Designing a minibinder for S-adenosylmethionine decarboxylase proenzyme

The target is S-adenosylmethionine decarboxylase proenzyme from Gemmatimonadota.

Target sequence: MIPANTAGHEWVVEAFGCEPARLASPPVLHALFDAMIRELALHPVAPAQWHRFPEPGGITGMVMLAESHLTIHTFPEHGSACINLFCCTPRASWAWGERLRDLLGAEDVVVREFARDYVGGARVSVGGTAP

Starting binder: GKKEFFRENREKMQEFLEKLEKIIKKSDKGDDELKEELMERYDDMMELFFNFEELLEEEEEEEEEDEKLDGELEIFMYAFLNFMEMFEEFIENQ

The predicted pose of the binder on its target:
């Protein structure tokens, strides 16, 4: 029996202590998305879209996936990056700490995982959210 | 290992990549947007190649420097894979 898809997974991720030059580098961020897409077996439905801001040169990017979407926004002036990955089907978590250290030089990574409920039915948690 | 492989084959790898650039530039077939995007990916890939090459020449002595070198290699490898997939599509559509 194939289980019904009643919830998705979203990872909200902050990377800290990253190398500023990597955070301001379109080629590096393109490679980061490529790594995530291949390692997580994601399926882009369109080319990623990127925008680079004037100095200090942060970059924002997004890619539409068959699984939903992946986004990033970097802050070279703070050495940090914010990443969102939403997958509409169950999926194992990426090794965020190790991979963001490898690819962005991140010294610390905070990951929060959220279930995204498609079915509903009862009022879910009042006053708090479980990770 | 991987570092020694790149040291020993640096010139050949660069020559190979530059031949691919020449193939792209010589194409006169009509998809200018695909050609322009492919050249941007080539330039990105070559920037990453030279960043990795520069680190490789610094004679790393610390474990932290080995991790940085490994990260740069992975970044280049992913850029290379993406470029090659686009290049193959470009060639097949010529």

All structures and binding effects described here are computed predictions, with no laboratory measurement behind them.

What happens when the starting binder takes the swaps E47R, L48A, E74Y and L81Y? This candidate shows a large predicted loss and cannot be placed reliably on the target. In the parent, the best design so far, Leu48 rests on the target's Pro27, which Glu47 grazes. The binder's Glu74 forms a salt bridge with target Arg99, and its Leu81 lies against target Arg38. Shrinking a leucine and removing a charge pair could both hurt, but the effects cannot be separated.

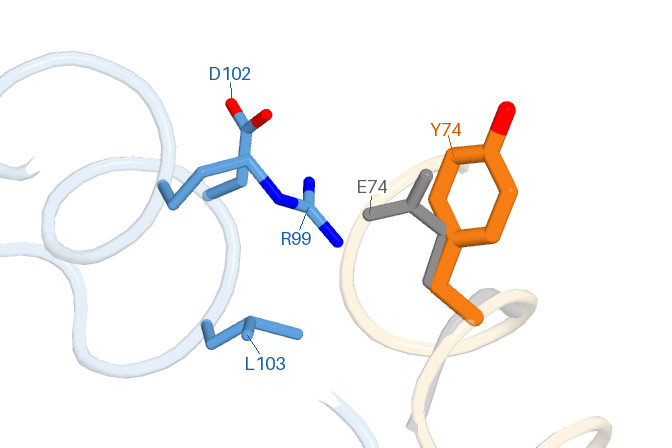
E74Y laid onto the parent's pose near Arg99, Asp102 and Leu103, with the old side chain gray, the new one orange and target residues blue. In every panel, a dashed line is a polar contact in that particular model; the text goes by what most predictions agree on, which may be fewer bonds.

How does the binder fare with R41Y in its second helix and N82E in its third? The predicted loss is large, and no dependable pose emerges. The parent's Arg41 only brushes target His30, while its Asn82 sits against target Asp34. A glutamate there would bring two negative charges together, which may be part of the trouble.

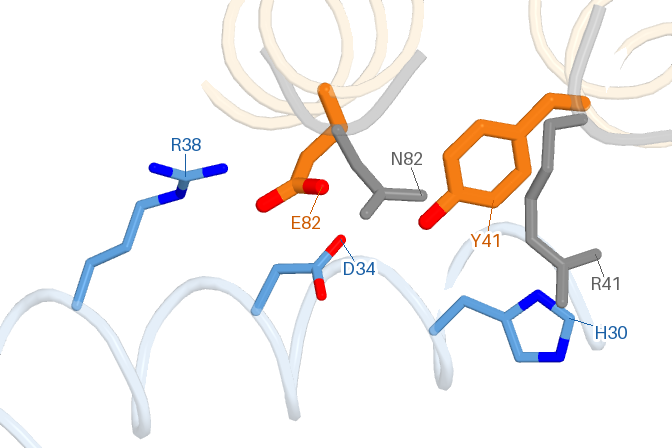
N82E and R41Y laid onto the parent's pose near target His30, Asp34 and Arg38.

What about D44G, L48F, I75T and E85R? Together they bring a large predicted loss, with the binding position uncertain. The parent's Asp44 and Leu48 both lean on target Pro27, and its Ile75 nestles among target Arg22, Val28, Ala31 and Leu103. Threonine offers that mostly greasy patch less nonpolar surface. E85R also replaces a salt bridge to target Arg38 with a potential repulsion.

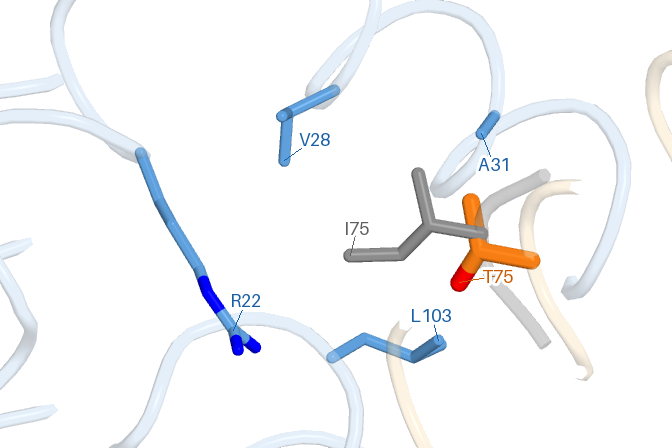
I75T laid onto the parent's pose near target Arg22, Val28, Ala31 and Leu103.

Where do R41Q, D44W, G71D and Y78N take the design? To a predicted loss, again without a trustworthy pose. The parent's Tyr78 stretches across target Ala31, Asp34, Ala35 and Arg38 and hydrogen bonds to Glu39, a span too long for asparagine. G71D adds an acid near target Asp102, and D44W puts a bulky ring by target Pro27. Any of these might contribute.

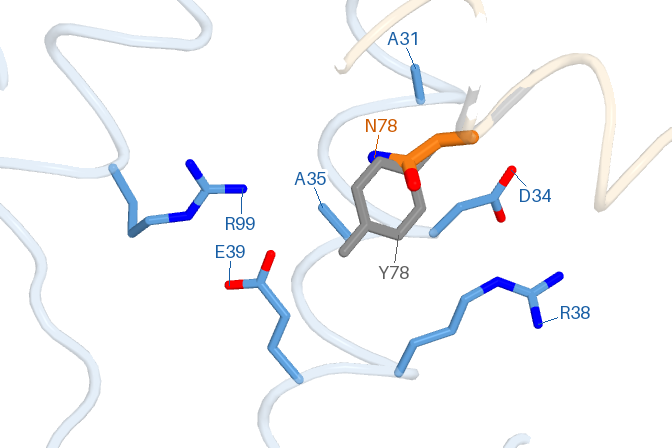
Y78N laid onto the parent's pose near target Ala31, Asp34, Ala35, Arg38, Glu39 and Arg99.

What comes of E59A in a loop and E72A in the third helix? The pair gives a predicted gain and becomes the new parent. The contacts do not explain it: binder position 59 has no lasting contact in either form, and position 72 only skims target Arg22 before and after. Trimming negative charge from a very acidic binder may help, as may alanine's preference for helices.

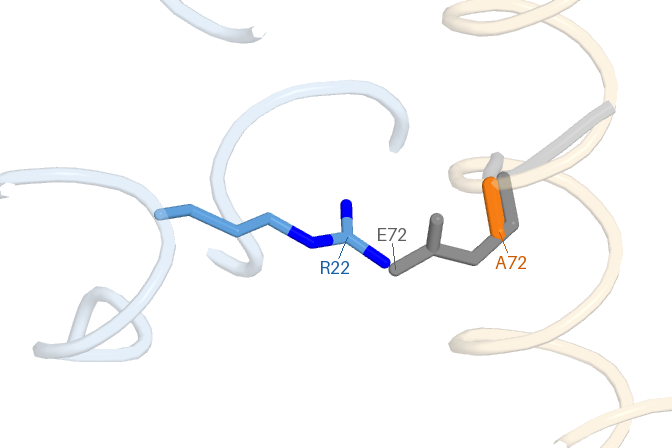
E72A beside target Arg22.

How does this parent respond to E67Q, I75Y, Y78F and L81E? With a large predicted loss and no reliable placement. The parent's Glu67 has no regular partner, but the other swaps fall in the interface. Tyrosine may crowd the space that binder Ile75 fills among target Arg22, Val28 and Leu103. Y78F removes the hydroxyl that bonds to target Glu39, and L81E trades a nonpolar contact with target Arg38 for a charge.

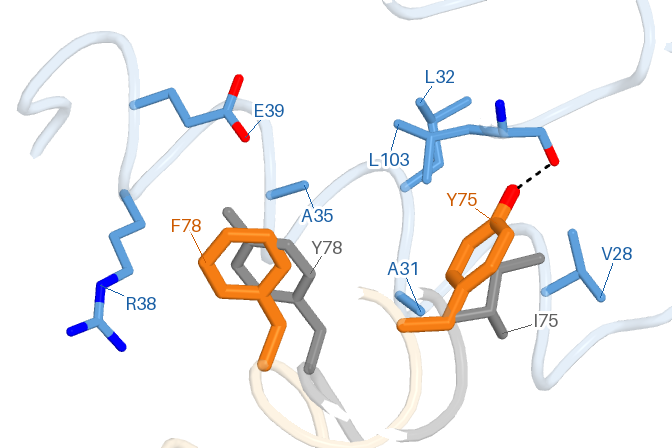
I75Y and Y78F with target Val28, Ala31, Leu32, Ala35, Arg38, Glu39 and Leu103.

Does Q14K, in the first helix, make a difference? Predicted binding is essentially unchanged, so the parent stays. Neither glutamine nor lysine keeps in touch with the target from here. The binder's Tyr78 picks up some packing against target Glu39, with no evident benefit.

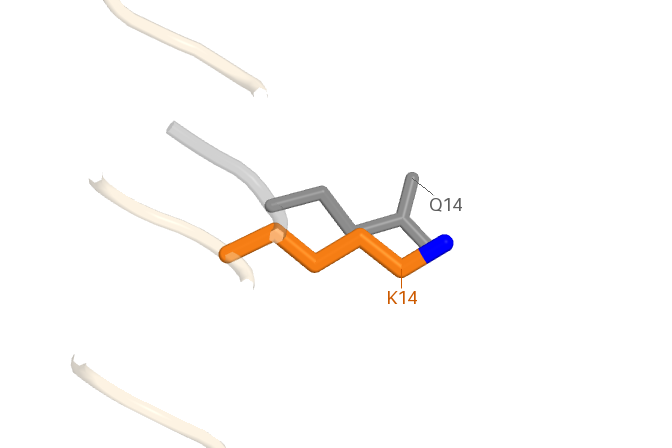
Q14K, with no target residue near enough to draw.

What do D44V and K68Q do together? They produce a large predicted loss and leave the pose unresolved. The parent's Lys68 lies against target Glu19 and makes a backbone hydrogen bond with target Arg22. Glutamine gives up a positive charge beside that acid, while valine, branched and less comfortable in a helix, replaces the binder's Asp44 at target Pro27. Either could be responsible.

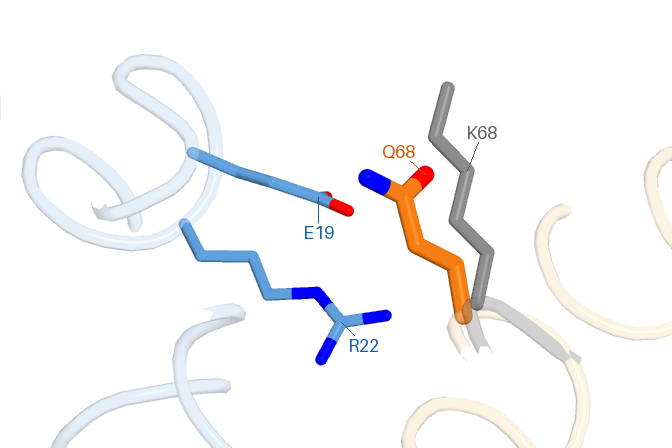
K68Q laid onto the parent's pose near target Glu19 and Arg22.

And N82D on its own? The result is a predicted loss. The parent's Asn82 touches target Asp34 and hydrogen bonds to it. Aspartate has nearly the same shape, but it cannot donate that bond and sets its own negative charge next to the target's. This isolated swap suggests that acids are unwelcome at binder position 82, which fits the earlier N82E candidate.

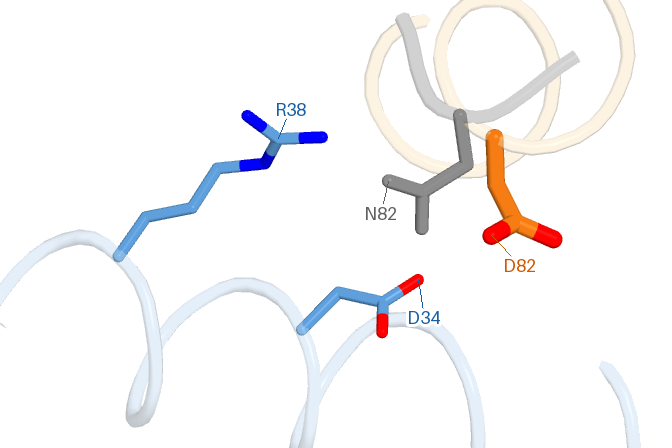
N82D beside target Asp34 and Arg38.

What does reversing a charge with E74K do? It delivers a large predicted gain and is carried forward. The binder's Glu74 pairs with target Arg99 but also sits close to the like-charged Asp102. Lysine instead lies against Asp102 and forms a salt bridge with it, plausibly relieving that conflict.

The interface shifts elsewhere too. Binder Arg41 now meets target His30 and bridges to Asp34, and binder Asp44 gains a hydrogen bond to that histidine. Meanwhile, binder Tyr78 lets go of target Asp34, Arg38 and Glu39. The benefit may therefore come from the wider rearrangement as well as the new charge pair.

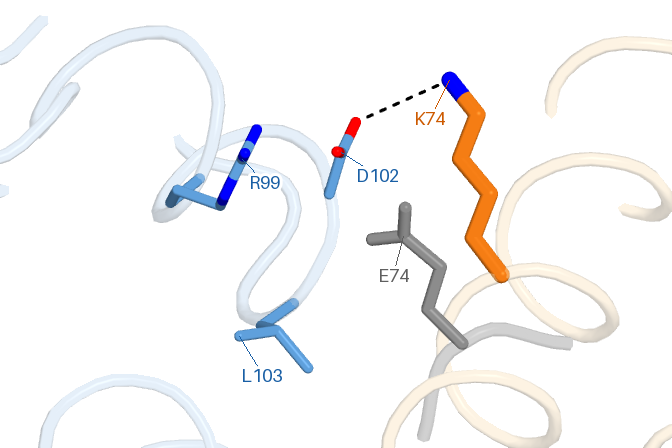
E74K with target Arg99, Asp102 and Leu103.

Does E33N, in the second helix, matter? There is no appreciable predicted change, and the swap is not kept. The parent's Glu33 just reaches target Pro47, and the shorter asparagine has no persistent contact. That fringe interaction appears dispensable.

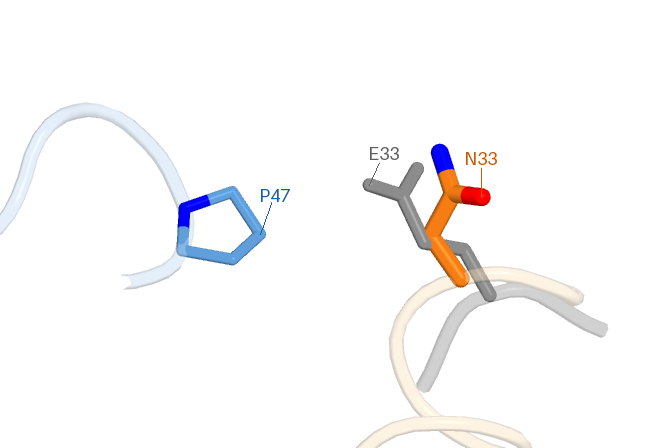
E33N near target Pro47.

How about E47M, further along the same helix? The prediction stays level, and the parent stands. Glutamate and methionine both rest on target Pro27. The proline ring probably needs only the nonpolar stretch that both side chains provide.

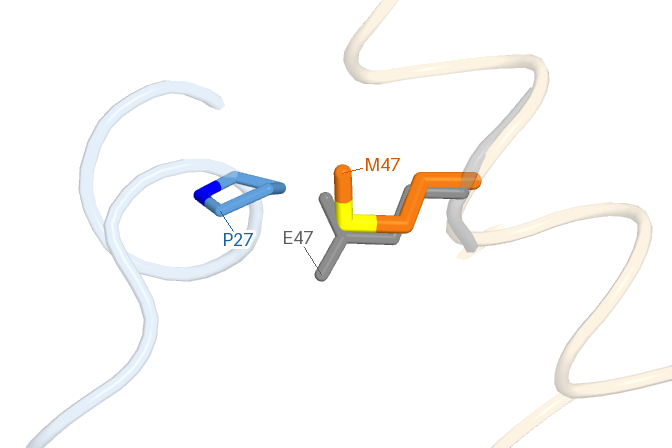
E47M beside target Pro27.

What follows from D44Y alone? A large predicted loss. The parent's Asp44 fits against target Pro27 and His30 and hydrogen bonds to the histidine. Tyrosine still touches His30 but loses both the bond and the proline contact. A short polar side chain seems to suit this spot, consistent with the losses in candidates carrying glycine, tryptophan or valine here.

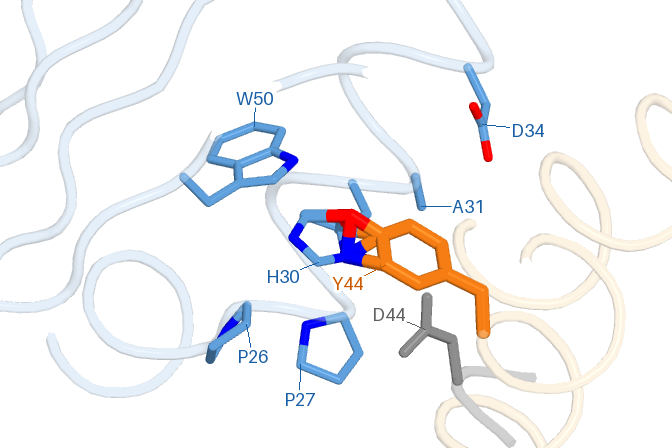
D44Y with target Pro26, Pro27, His30, Ala31, Asp34 and Trp50.

How does the combination of R41Y, E47Q, L81M and E85R perform? It suffers a large predicted loss, with no convincing pose. R41Y removes the salt bridge to target Asp34, and E85R puts a positive charge where the parent's glutamate touches target Arg38. The other swaps look milder, one at target Pro27 and one at the edge of Arg38, but none is tested alone.

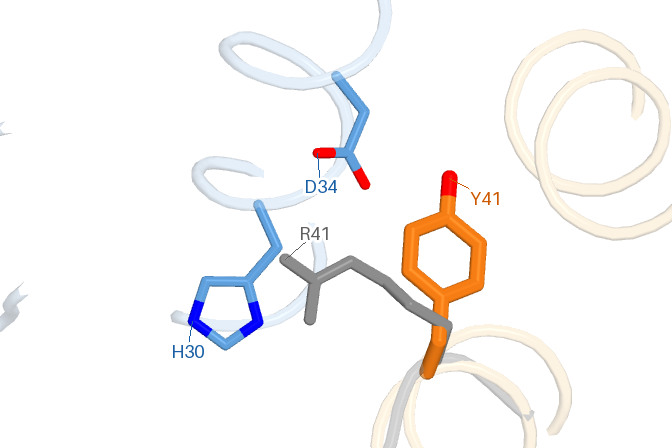
R41Y laid onto the parent's pose near target His30 and Asp34.

What if the swaps are E37M and R41S? Predicted binding holds about even, and neither is adopted. Methionine drops the binder's faint contact with target Pro47. More surprisingly, serine gives up both the contact with target His30 and the salt bridge to Asp34. Unless the swaps offset each other, binder Arg41 matters less than it appears to, and losing its bridge is unlikely to explain the previous candidate's result.

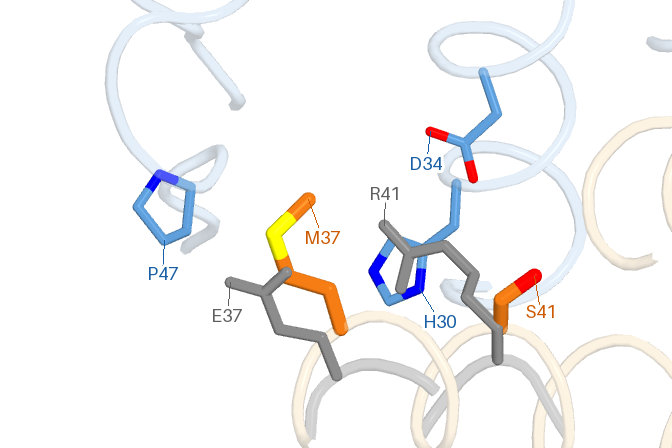
R41S and E37M with target His30, Asp34 and Pro47.

What is the effect of E62D, K74E, Y78I and N82T? This set earns a predicted gain and becomes the parent. Binder Tyr78, by now lying against target Ala35, Arg99, Asp102 and Leu103, gives way to an isoleucine seated on the nonpolar Ala31, Ala35 and Leu103. Binder Thr82 hydrogen bonds to both target Asp34 and Arg38, where asparagine bonds to Arg38 and the backbone of Ala31. The restored Glu74 pairs with target Arg99 again, despite the nearby Asp102, while the binder's loop residue 62 stays clear of the target.

Elsewhere, binder Lys68 regains its backbone bond with target Arg22 and binder Leu81 settles against target Arg38, while the binder's Arg41 and Glu85 lose some packing. No single swap can take the credit, but the result suggests that lysine at position 74 is only one way to build this interface.

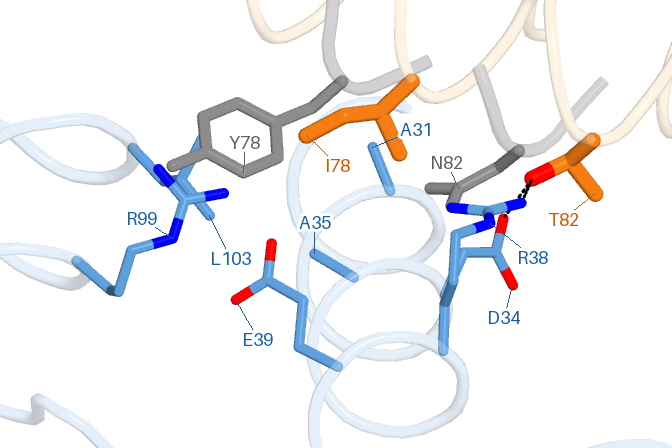
Y78I and N82T with target Ala31, Asp34, Ala35, Arg38, Glu39, Arg99 and Leu103.

Does the charge reversal K26E, in the first helix, change anything? The predicted effect is negligible, so the parent remains. Neither side chain engages the target, which probably explains why either charge is tolerated.

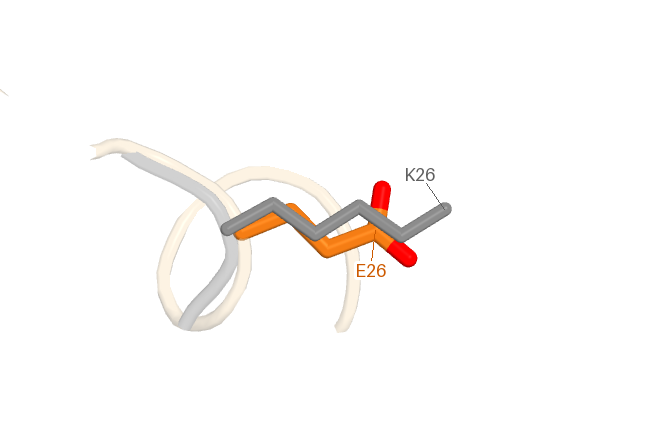
K26E, with no target residue close enough to show.

What about D28G in a loop, paired with N51Q in the second helix? Neither a gain nor a loss is predicted, and both are left behind. These binder positions make no sustained target contact before or after. Binder Asp44 loses its packing on target His30, apparently at little cost.

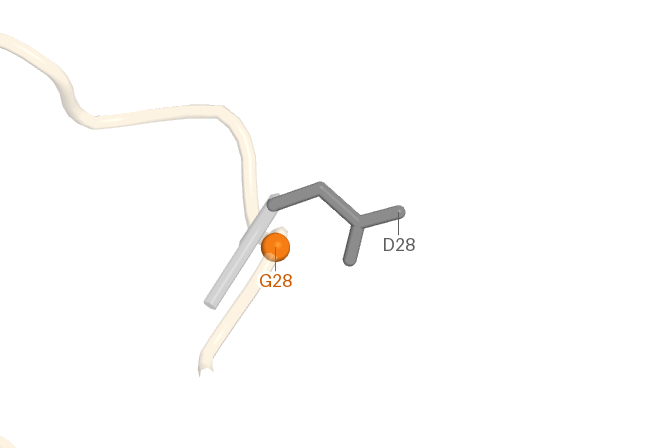
D28G, with no target residue in drawing range.

How do E47R, E74K, I75L and E85F play out? The candidate takes a large predicted loss and has no credible pose. It gives up the parent's salt bridges from Glu74 to target Arg99 and from Glu85 to target Arg38, and alters the side chains resting on target Pro27 and Val28. E74K helps earlier, alongside binder Tyr78, so either its value depends on its neighbors or the other swaps outweigh it.

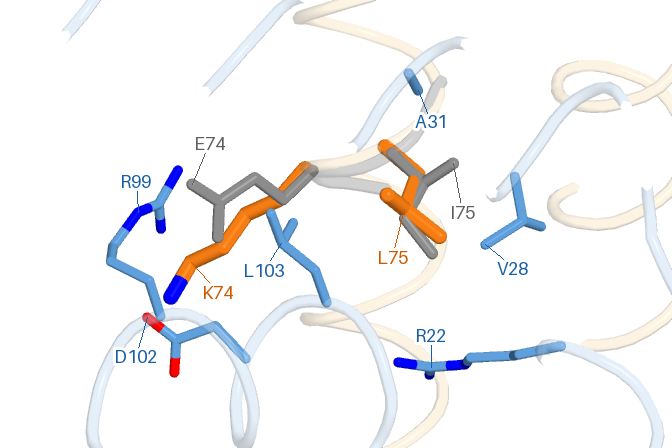
E74K and I75L laid onto the parent's pose near target Arg22, Val28, Ala31, Arg99, Asp102 and Leu103.

The best design overall is the parent produced by E62D, K74E, Y78I and N82T. It differs from the start by E59A, E62D, E72A, Y78I and N82T, and shows a large predicted gain over it, with a confidently modelled interface.

Final binder: GKKEFFRENREKMQEFLEKLEKIIKKSDKGDDELKEELMERYDDMMELFFNFEELLEEAEEDEEEDEKLDGALEIFMIAFLTFMEMFEEFIENQ

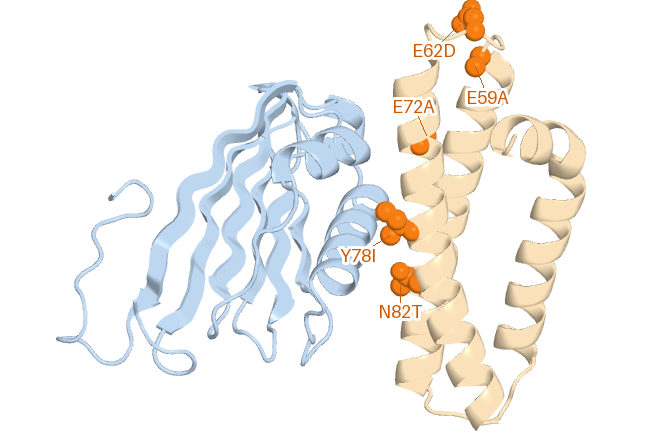
The whole final complex, with the target pale blue, the binder pale orange and side chains that differ from the start as orange spheres.

For this target, the predictions favor a nonpolar center with polar partners around it. On the binder's third helix, Ile75 and Ile78 cover target Val28, Ala31, Ala35 and Leu103. On its second helix, Leu48 meets target Pro27 and Val28, and the short Asp44 hydrogen bonds to target His30. Binder position 82 does best with a neutral hydrogen bonder such as threonine, facing target Asp34 and Arg38.

Around the edge, the favored design keeps Leu81 and Glu85 against target Arg38, and Lys68 beside target Glu19. Binder position 74 can pair with target Arg99 as glutamate or with Asp102 as lysine, and is best chosen together with position 78. There is more freedom at binder positions 41 and 47, where serine and methionine respectively are tolerated.

The clearest things to avoid, each a predicted loss on its own, are tyrosine at binder position 44 and aspartate at 82. Every candidate that replaces the binder's Leu48, Lys68, Ile75, Leu81 or Glu85 also loses in the predictions, but always alongside other swaps, so the case for keeping each is less certain.